# Antibody variants against an inhibitor I9 domain-containing protein

The target is an inhibitor I9 domain-containing protein from Micrococcaceae.

Target sequence: MRGPKNDPSLRHPGPPAVGRGTIDGLILQVKKGSDRDEVDKKVARALEKFDVAAKPGLTMFDGSFVYSLEPGFKETRLDEVSEALEKLPEVTSVEPDSQARMQ

Starting antibody Fv, numbered sequentially along each chain: VH: EVQLVESGAEVKKPGSSVKVSCKASGDSFRNYLYSWVRQAPGQGLEWMGGIFLMFYNTNYAQKFQGRVTITADESTSTAYMELSSLRSEDTAVYYCARTPAEAPKPGGTYSKILVWGQGTTVTVSS VL: QSALTQPASVSGSLGQSVTISCTGSSSDVENFPYVSWYQQHPGKAPNLMIYDTIRLSGVSNRFSGSKSGNTASLTISGLQAEDEADYYCSSFNEDRLQVFGGGTKLTVL

Folding the sequences together gives this model.
């Protein structure tokens, strides 16, 4: 289940209840020792069939890799995109990086 | 110097809820991972959950899923943890902790990367 | 439940070395990115000492972390009285959830 989380105390734009949300960022948990550059290339290649380009971002404290997407993709495709990325041997989970997508 | 100040000790009855606050002083609130860790008397550390504020990304330990809610208020630089349906085994010291959202890199200088609150004692008794 | 196993206690004499193990399944240590080590003195909050193999600023070079297979190790050389504390290993699992080991009490003789 990859639904976004809503936290009203953070004062961000409306939650996924807008109904047409665009996912423009992903957080990928990866296996230990994964080469960032190799994973970046595999992610970019896996997203080509969705017409999505990924720009590598931070490595987070929990070891996950952040990607910004240009363009994003519709929220309704999240399961499909996540399954494609989870087929990569290095990738153990995929989440959107925010609940509010008003891009 | 960053300090995390937690709300005061609480005595609660089984079945009730507790909400612990964690106010950050000093610098920016947004670019951090805020975590809640508890420790029952004489026991080890138990992670409850955490939030990466920059992405509103909240994760909860499986044991607490459905009972714990972690939130934050940027305007007051305060993180919150609410635990519902309290039981006697929830008696513990509850710590908030803060690390930068970004992982340490080799060769970097990292002092005070992890900052803890003073702990909030929650006692659940009938 | 934690999948990281630590010995309940270890001891060593002043000036000696001790090693504290943190053993998990291959998915908890071998396959997931970073085992961290925390030190907790009585009555105080824990302190993060090592993130993966990176010693944080202010942490003595007597502390070192290593890993092999499904085991991570914290080695403390040149034991001093102030090293007497509880030590916890920790990692994030495949679902981005943090796990702590059960803790090890270090006694300096």
């Amino acid at each position: 289940m990859r639904g976004p989380k809503n936290d009203p105390s953070l004062r961000h734009p409306g939650p996924p209840a807008v109904g047409r949300g665009t996912i423009d960022g992903l957080i990928l948990q990866v296996k230990k020792g994964s080469d960032r550059d190799e994973v970046d290339k595999k992610v970019a290649r896996a997203l080509e069939k969705f017409d999505v380009a990924a720009k590598p971002g931070l490595t987070m404290f929990d070891g996950s890799f952040v990607y910004s997407l240009e363009p994003g993709f519709k929220e309704t495709r999240l399961d499909e995109v996540s399954e494609a990325l989870e087929k990569l041997p290095e990738v153990t989970s995929v989440e959107p990086d925010s609940q509010a997508r008003m891009q | 110097e960053v300090q995390l100040v937690e709300s005061g000790a609480e005595v609660k009855k089984p079945g009730s809820s507790v909400k612990v606050s964690c106010k950050a002083s000093g610098d920016s609130f947004r670019n951090y991972l805020y975590s809640w860790v508890r420790q029952a008397p004489g026991q080890g550390l138990e992670w409850m959950g955490g939030i990466f504020l920059m992405f509103y990304n909240t994760n909860y330990a499986q044991k607490f899923q459905g009972r714990v809610t972690i939130t934050a208020d940027e305007s007051t630089s305060t993180a919150y943890m609410e635990l519902s349906s309290l039981r006697s085994e929830d008696t513990a010291v509850y710590y908030c902790a803060r690390t930068p959202a970004e992982a340490p890199k080799p060769g970097g200088t990292y002092s005070k990367i992890l900052v803890w609150g003073q702990g909030t004692t929650v006692t659940v008794s009938s | 439940q934690s999948a990281l196993t630590q010995p309940a206690s270890v001891s060593g004499s002043l000036g000696q070395s001790v090693t504290i193990s943190c053993t998990g399944s291959s998915s908890d240590v071998e396959n997931f990115p970073y085992v961290s080590w925390y030190q907790q003195h009585p009555g105080k909050a824990p302190n993060l000492m090592i993130y993966d193999t990176i010693r944080l600023s202010g942490v003595s070079n007597r502390f070192s972390g290593s890993k092999s297979g499904n085991t991570a190790s914290l080695t403390i050389s040149g034991l001093q009285a102030e090293d007497e504390a509880d030590y916890y290993c920790s990692s994030f699992n495949e679902d981005r959830l943090q796990v702590f080991g059960g803790g090890t009490k270090l006694t300096v003789l």

Every structure and binding outcome here comes from computation rather than experiment.

## Design 1: light-chain F92L+N93S

In CDR-L3, light-chain Phe92 rests against target Phe61 and Asp62, while the light-chain Asn93 backbone hydrogen-bonds to target Gln29. Does F92L+N93S lose or gain affinity relative to the starting antibody?

Prediction: It loses a great deal of affinity.

No reliable binding pose emerges. Losing the aromatic ring may undermine the packing, but neither mutation is tested alone.

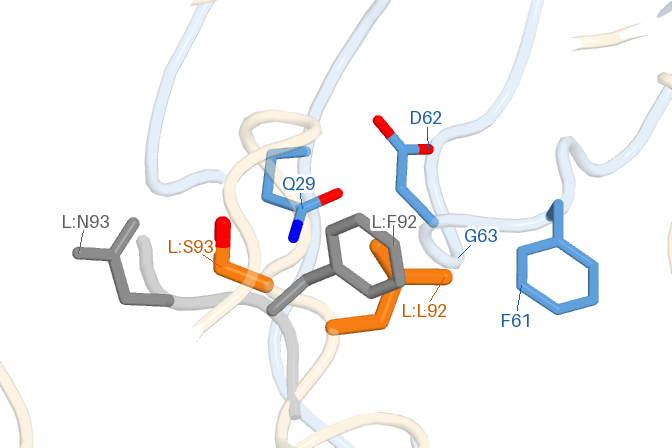
Light-chain F92L+N93S overlaid on the earlier pose near target Gln29, Phe61, Asp62 and Gly63, with old side chains gray, new ones orange and target residues blue. Here and below, any dashes link polar atoms that lie close in one sampled model; the text counts only contacts that most of the models share.

## Design 2: heavy-chain F52K+F55I

In CDR-H2, heavy-chain Phe52 touches target Met60, Phe61 and Asp62, and heavy-chain Phe55 covers target Ile27, Met60, Val66 and Asp97. Is F52K+F55I a gain, a loss or neutral for binding?

Prediction: Loss.

The pose shifts. Heavy-chain Lys52 keeps target Met60 and forms a salt bridge with Asp62, while heavy-chain Ile55 touches target Ile27 and bonds through its backbone to Ser98. These polar contacts apparently cannot replace two rings on a largely hydrophobic surface.

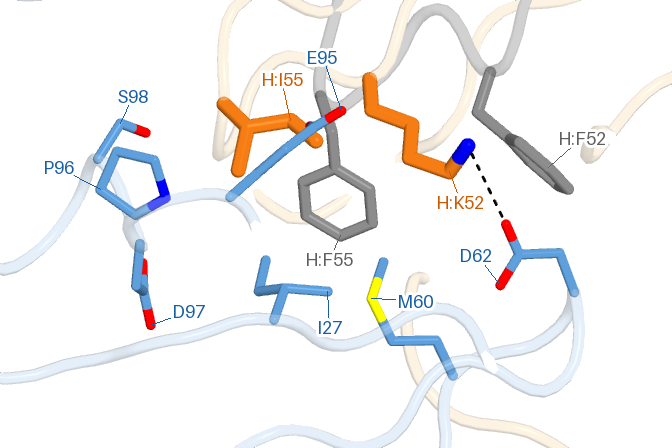
Heavy-chain F52K+F55I with target residues including Ile27, Met60, Asp62 and Ser98.

## Design 3: heavy-chain F55Y+E102I

Heavy-chain Phe55 lies on the patch around target Ile27 and Val66, and heavy-chain Glu102, in CDR-H3, meets target Leu58. Does F55Y+E102I hold the target more tightly?

Prediction: Seemingly not; its grip loosens sharply.

The antibody cannot be placed with confidence. A hydroxyl may be costly to bury, or branched isoleucine may distort CDR-H3, but the effects cannot be separated.

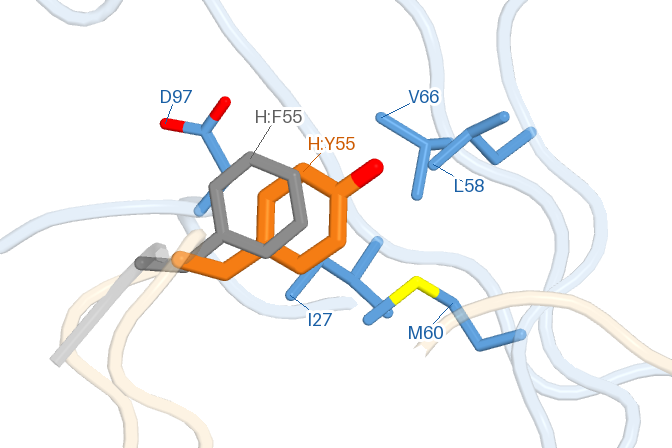
Heavy-chain F55Y overlaid on the earlier pose near target Ile27, Leu58, Met60, Val66 and Asp97.

## Design 4: light-chain P33D+Q98R

Light-chain Pro33, in CDR-L1, only grazes the target around Lys32 and Asp62. Light-chain Gln98, in CDR-L3, has no stable contact. Does P33D+Q98R lose or gain affinity?

Prediction: It gains affinity and becomes the current lead.

Light-chain Asp33 forms a salt bridge with target Lys32, and light-chain Arg98 brushes target Phe61. The pose shifts, bringing heavy-chain Phe52 onto target Ile27 and Leu58. Charge pairing plausibly helps, though either mutation could be responsible.

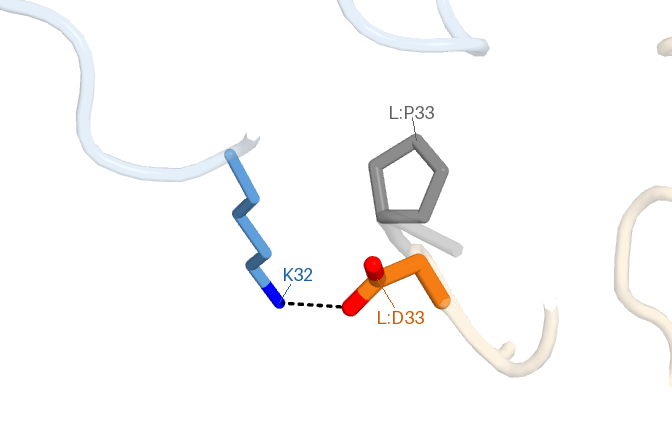
Light-chain P33D beside target Lys32, with the old binder overlaid on the new pose.

## Design 5: heavy-chain E102L

In the current lead, heavy-chain Glu102 lies against target Leu58 and hydrogen-bonds to the target Thr59 backbone. Which binding label fits E102L: gain, loss or neutral?

Prediction: Loss, and a large one.

No dependable pose is found. A leucine side chain offers packing but no hydrogen bond, which suggests that glutamate's polar tip matters here.

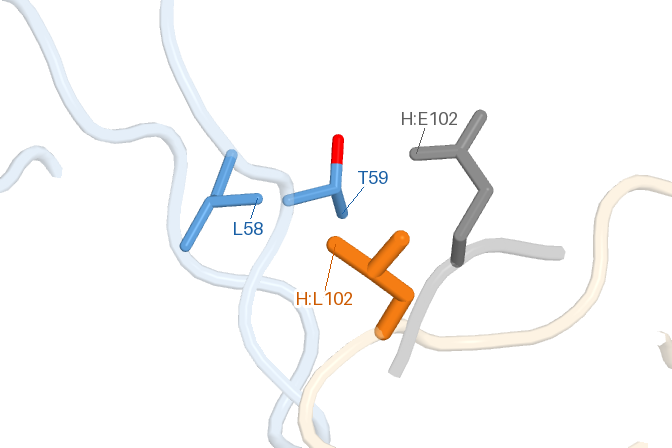
Heavy-chain E102L with target Leu58 and Thr59.

## Design 6: light-chain E94N

Light-chain Glu94, in CDR-L3, has no lasting target contact in the current lead. Does E94N grip the target more tightly?

Prediction: Seemingly yes, and the mutation is carried forward.

Light-chain Asn94 also lacks a stable partner, so local contacts do not explain the result. The pose changes: heavy-chain Leu33 reaches target Met102 and Gln103, while heavy-chain Phe52 trades target Ile27 and Leu58 for Met102.

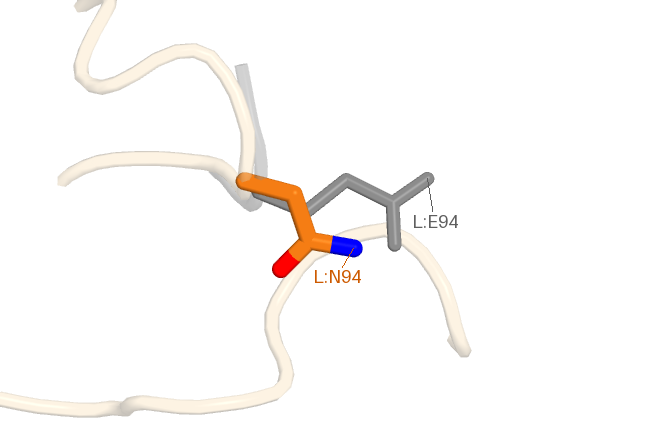
Light-chain E94N, with the old binder overlaid on the new pose and no target residue near enough to draw.

## Design 7: heavy-chain A103P

Heavy-chain Ala103, in CDR-H3, shares a backbone-to-backbone hydrogen bond with target Thr59 and touches target Phe61. Does A103P lose or gain affinity relative to the current lead?

Prediction: It loses affinity.

Heavy-chain Pro103 contacts target Met60 and Phe61, but the hydrogen bond disappears. Proline is bulkier than alanine and lacks a backbone NH, and both features may hinder close pairing with the target strand.

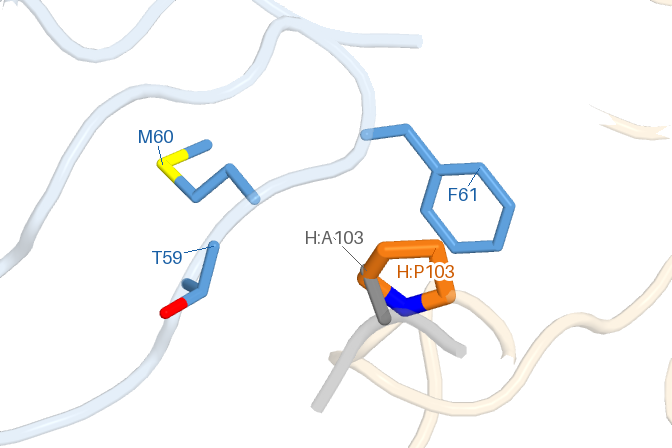
Heavy-chain A103P with target Thr59, Met60 and Phe61.

## Design 8: heavy-chain A103R

A103R replaces the methyl group of heavy-chain Ala103, beside target Thr59 and Phe61, with a long, charged side chain. Is that a gain, a loss or neutral for binding?

Prediction: Loss.

Heavy-chain Arg103 keeps the backbone bond and lies along target Thr59, Met60 and Phe61. However, heavy-chain Asn59 loses its hydrogen bond to the target Ala100 backbone, so accommodating arginine may carry a cost elsewhere.

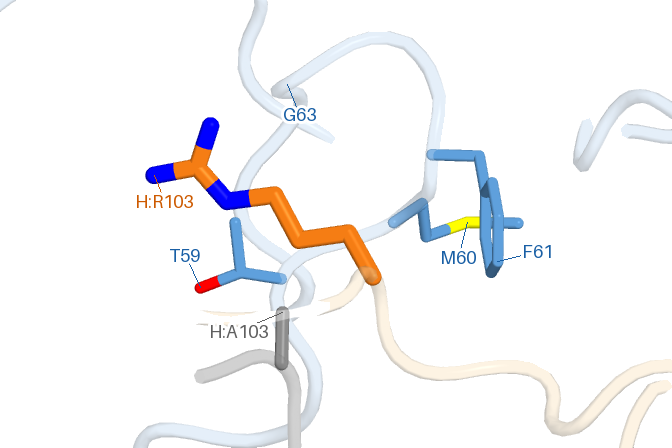
Heavy-chain A103R with target Thr59, Met60, Phe61 and Gly63.

## Design 9: light-chain Y34F+R98Q

Light-chain Tyr34, in CDR-L1, sits against target Lys32, Asp62 and Gly63, and light-chain Arg98 now touches target Gln103. Does Y34F+R98Q hold on more tightly?

Prediction: Seemingly not; its grip becomes much looser.

Light-chain Phe34 no longer reaches target Lys32, and light-chain Gln98 has no steady partner. The pose shifts, and heavy-chain contacts with target Met102 and Gln103 are lost. The hydroxyl, the arginine or both may support the current lead's arrangement.

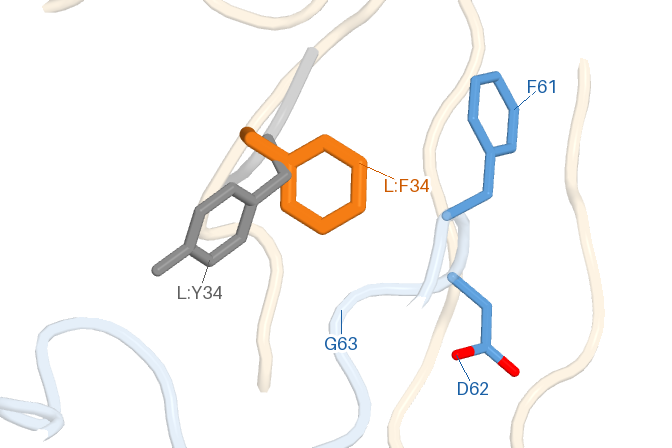
Light-chain Y34F near target Phe61, Asp62 and Gly63, with the old binder overlaid on the new pose.

## Design 10: heavy-chain A103F

A103F adds an aromatic ring where heavy-chain Ala103 meets target Thr59 and Phe61. Does the variant lose or gain affinity?

Prediction: It loses affinity by a wide margin.

Heavy-chain Phe103 retains both partners, but the pose moves and light-chain Phe92 parts from target Phe61 and Gln103. The extra bulk probably disrupts neighboring packing.

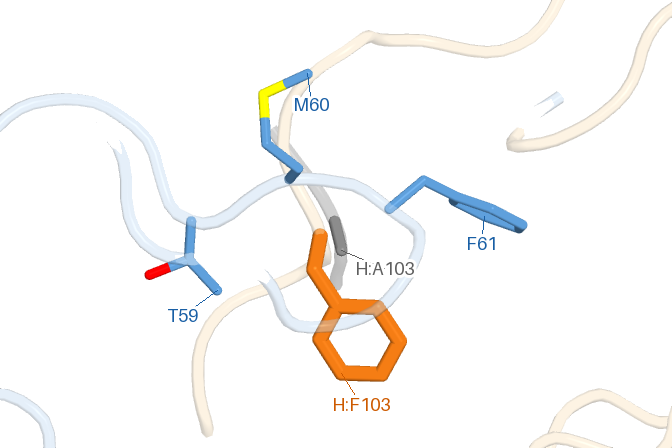
Heavy-chain A103F with target Thr59, Met60 and Phe61.

## Design 11: heavy-chain A103N

A103N places a polar amide at heavy-chain Ala103, which bonds to target Thr59 and leans on target Phe61. Would you label its effect on binding gain, loss or neutral?

Prediction: A large loss.

In a shifted pose, heavy-chain Asn103 hydrogen-bonds to target Thr59 but leaves Phe61, and heavy-chain Glu102 leaves target Leu58. Compact alanine seems to fit best, although size alone does not explain why asparagine fares worse than arginine.

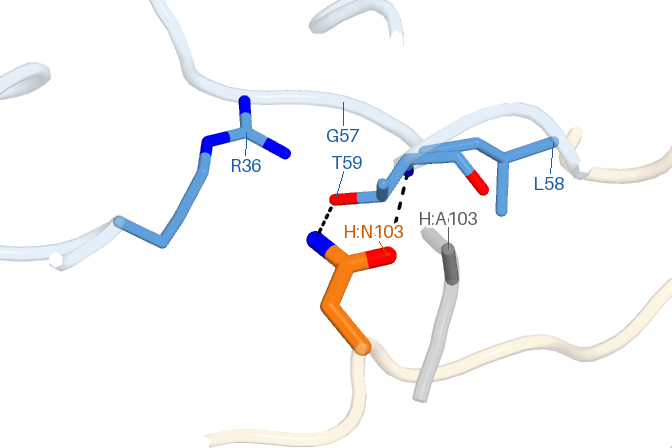
Heavy-chain A103N near target Arg36, Gly57, Leu58 and Thr59, with the old binder overlaid on the new pose.

## Design 12: heavy-chain L33Y + light-chain N93T

Heavy-chain Leu33, in CDR-H1, touches target Met102 and Gln103, while light-chain Asn93 now has no consistent contact. Does L33Y+N93T hold the target more tightly?

Prediction: Seemingly yes, and both mutations join the current lead.

Heavy-chain Tyr33 settles against target Met60, and light-chain Thr93 has no stable partner. The pose shifts, placing heavy-chain Phe52 on target Ile27, Leu58 and Val66. Better coverage of these hydrophobic strands may be the reason, though neither mutation can take sole credit.

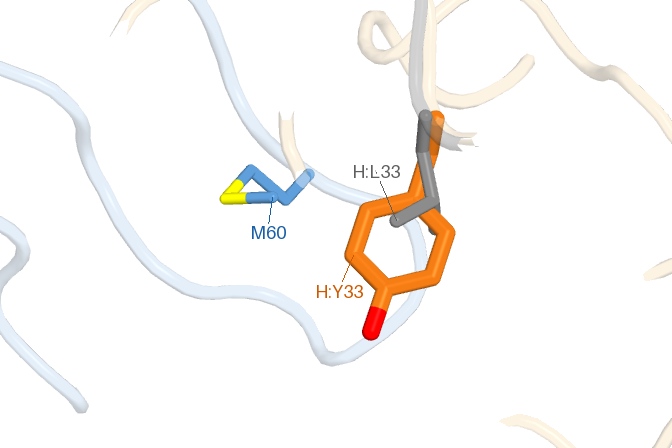
Heavy-chain L33Y beside target Met60, with the old binder overlaid on the new pose.

## Design 13: light-chain R96I+R98W

Light-chain Arg96, in CDR-L3, forms salt bridges with target Asp62 and Glu95, hydrogen-bonds to Ser64 and touches Gln29. Light-chain Arg98 skims target Phe61. Does R96I+R98W lose or gain affinity?

Prediction: It loses affinity heavily.

The pose changes, with light-chain Ile96 against target Gln29 and Asp62, and light-chain Trp98 against target Phe61. The salt bridges and hydrogen bond vanish, and hydrophobic packing is probably a poor substitute at this acidic site.

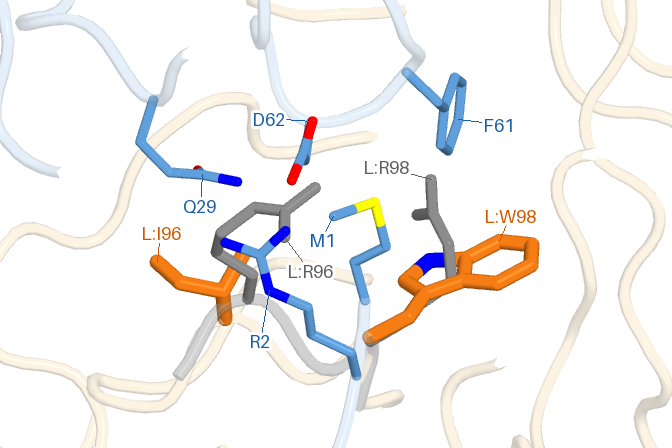
Light-chain R96I+R98W near target residues including Gln29, Phe61 and Asp62, with the old binder overlaid on the new pose.

## Design 14: heavy-chain N57P

Heavy-chain Asn57, in CDR-H2, hydrogen-bonds to target Glu95 and the backbones of target Pro96 and Ser98, and also touches Asp97. Is N57P a gain, a loss or neutral for binding?

Prediction: Loss.

Heavy-chain Pro57 makes no persistent contact, and the shifted pose separates heavy-chain Tyr33 and Phe52 from target Met60. The amide's hydrogen bonds likely help position the loop.

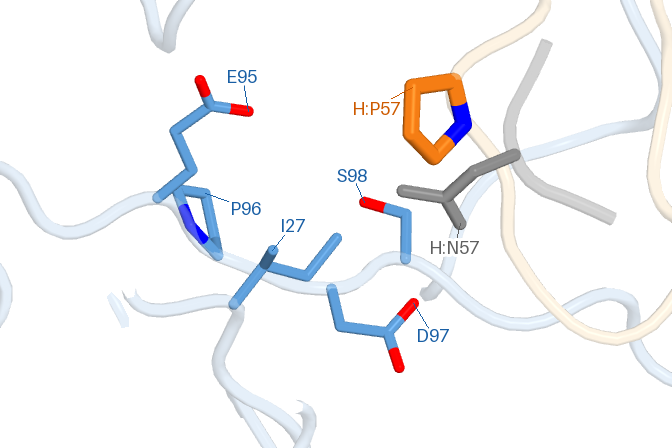
Heavy-chain N57P with target Ile27, Glu95, Pro96, Asp97 and Ser98.

## Design 15: light-chain D52S

Light-chain Asp52, in CDR-L2, forms a salt bridge with target Lys32. Does D52S hold on more tightly?

Prediction: Seemingly not; its grip loosens greatly.

Light-chain Ser52 has no stable contact, and heavy-chain contacts with target Leu58, Thr59 and Met60 also suffer. The charge pair appears to anchor the wider interface.

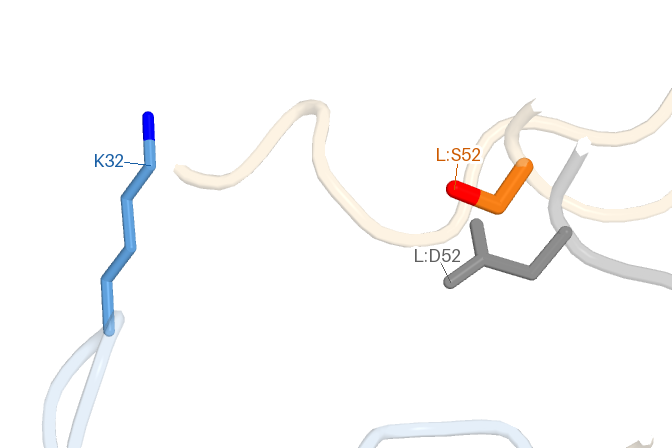
Light-chain D52S with target Lys32.

## Heavy-chain L33Y with light-chain P33D+N93T+E94N+Q98R

Design 12, which also carries the mutations of designs 4 and 6, ranks best overall. It is predicted to bind far better than the starting antibody, with a confidently modelled interface.

Final sequence: VH: EVQLVESGAEVKKPGSSVKVSCKASGDSFRNYYYSWVRQAPGQGLEWMGGIFLMFYNTNYAQKFQGRVTITADESTSTAYMELSSLRSEDTAVYYCARTPAEAPKPGGTYSKILVWGQGTTVTVSS VL: QSALTQPASVSGSLGQSVTISCTGSSSDVENFDYVSWYQQHPGKAPNLMIYDTIRLSGVSNRFSGSKSGNTASLTISGLQAEDEADYYCSSFTNDRLRVFGGGTKLTVL

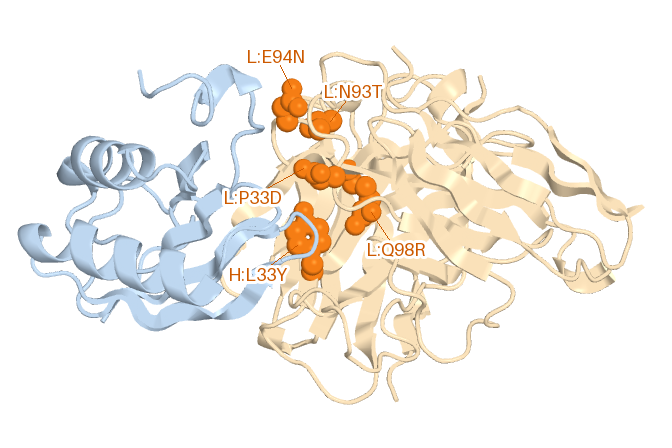
The whole final complex, with the target pale blue, the binder pale orange and side chains that differ from the start as orange spheres.

## What this target wants from a binder

The predictions favor aromatic packing at the center. Heavy-chain Tyr33, Phe52 and Phe55 cover target Ile27, Leu58, Met60 and Val66, while light-chain Tyr51 and Phe92 join CDR-H3 around target Phe61.

They also favor specific hydrogen bonds: heavy-chain Glu102 and a small Ala103 along target Thr59, and the heavy-chain Asn57 amide beside target Glu95 to Ser98. Complementary charges complete the modelled interface. Light-chain Arg96 pairs with target Asp62 and Glu95, and light-chain Asp52 with target Lys32, which light-chain Asp33 and Tyr34 also touch.

The predictions argue against enlarging heavy-chain Ala103, making heavy-chain Glu102 hydrophobic, putting proline at heavy-chain Asn57 or removing the charge of light-chain Asp52. Replacing the central aromatic residues or light-chain Arg96 also looks unfavorable, though that evidence comes from paired mutations.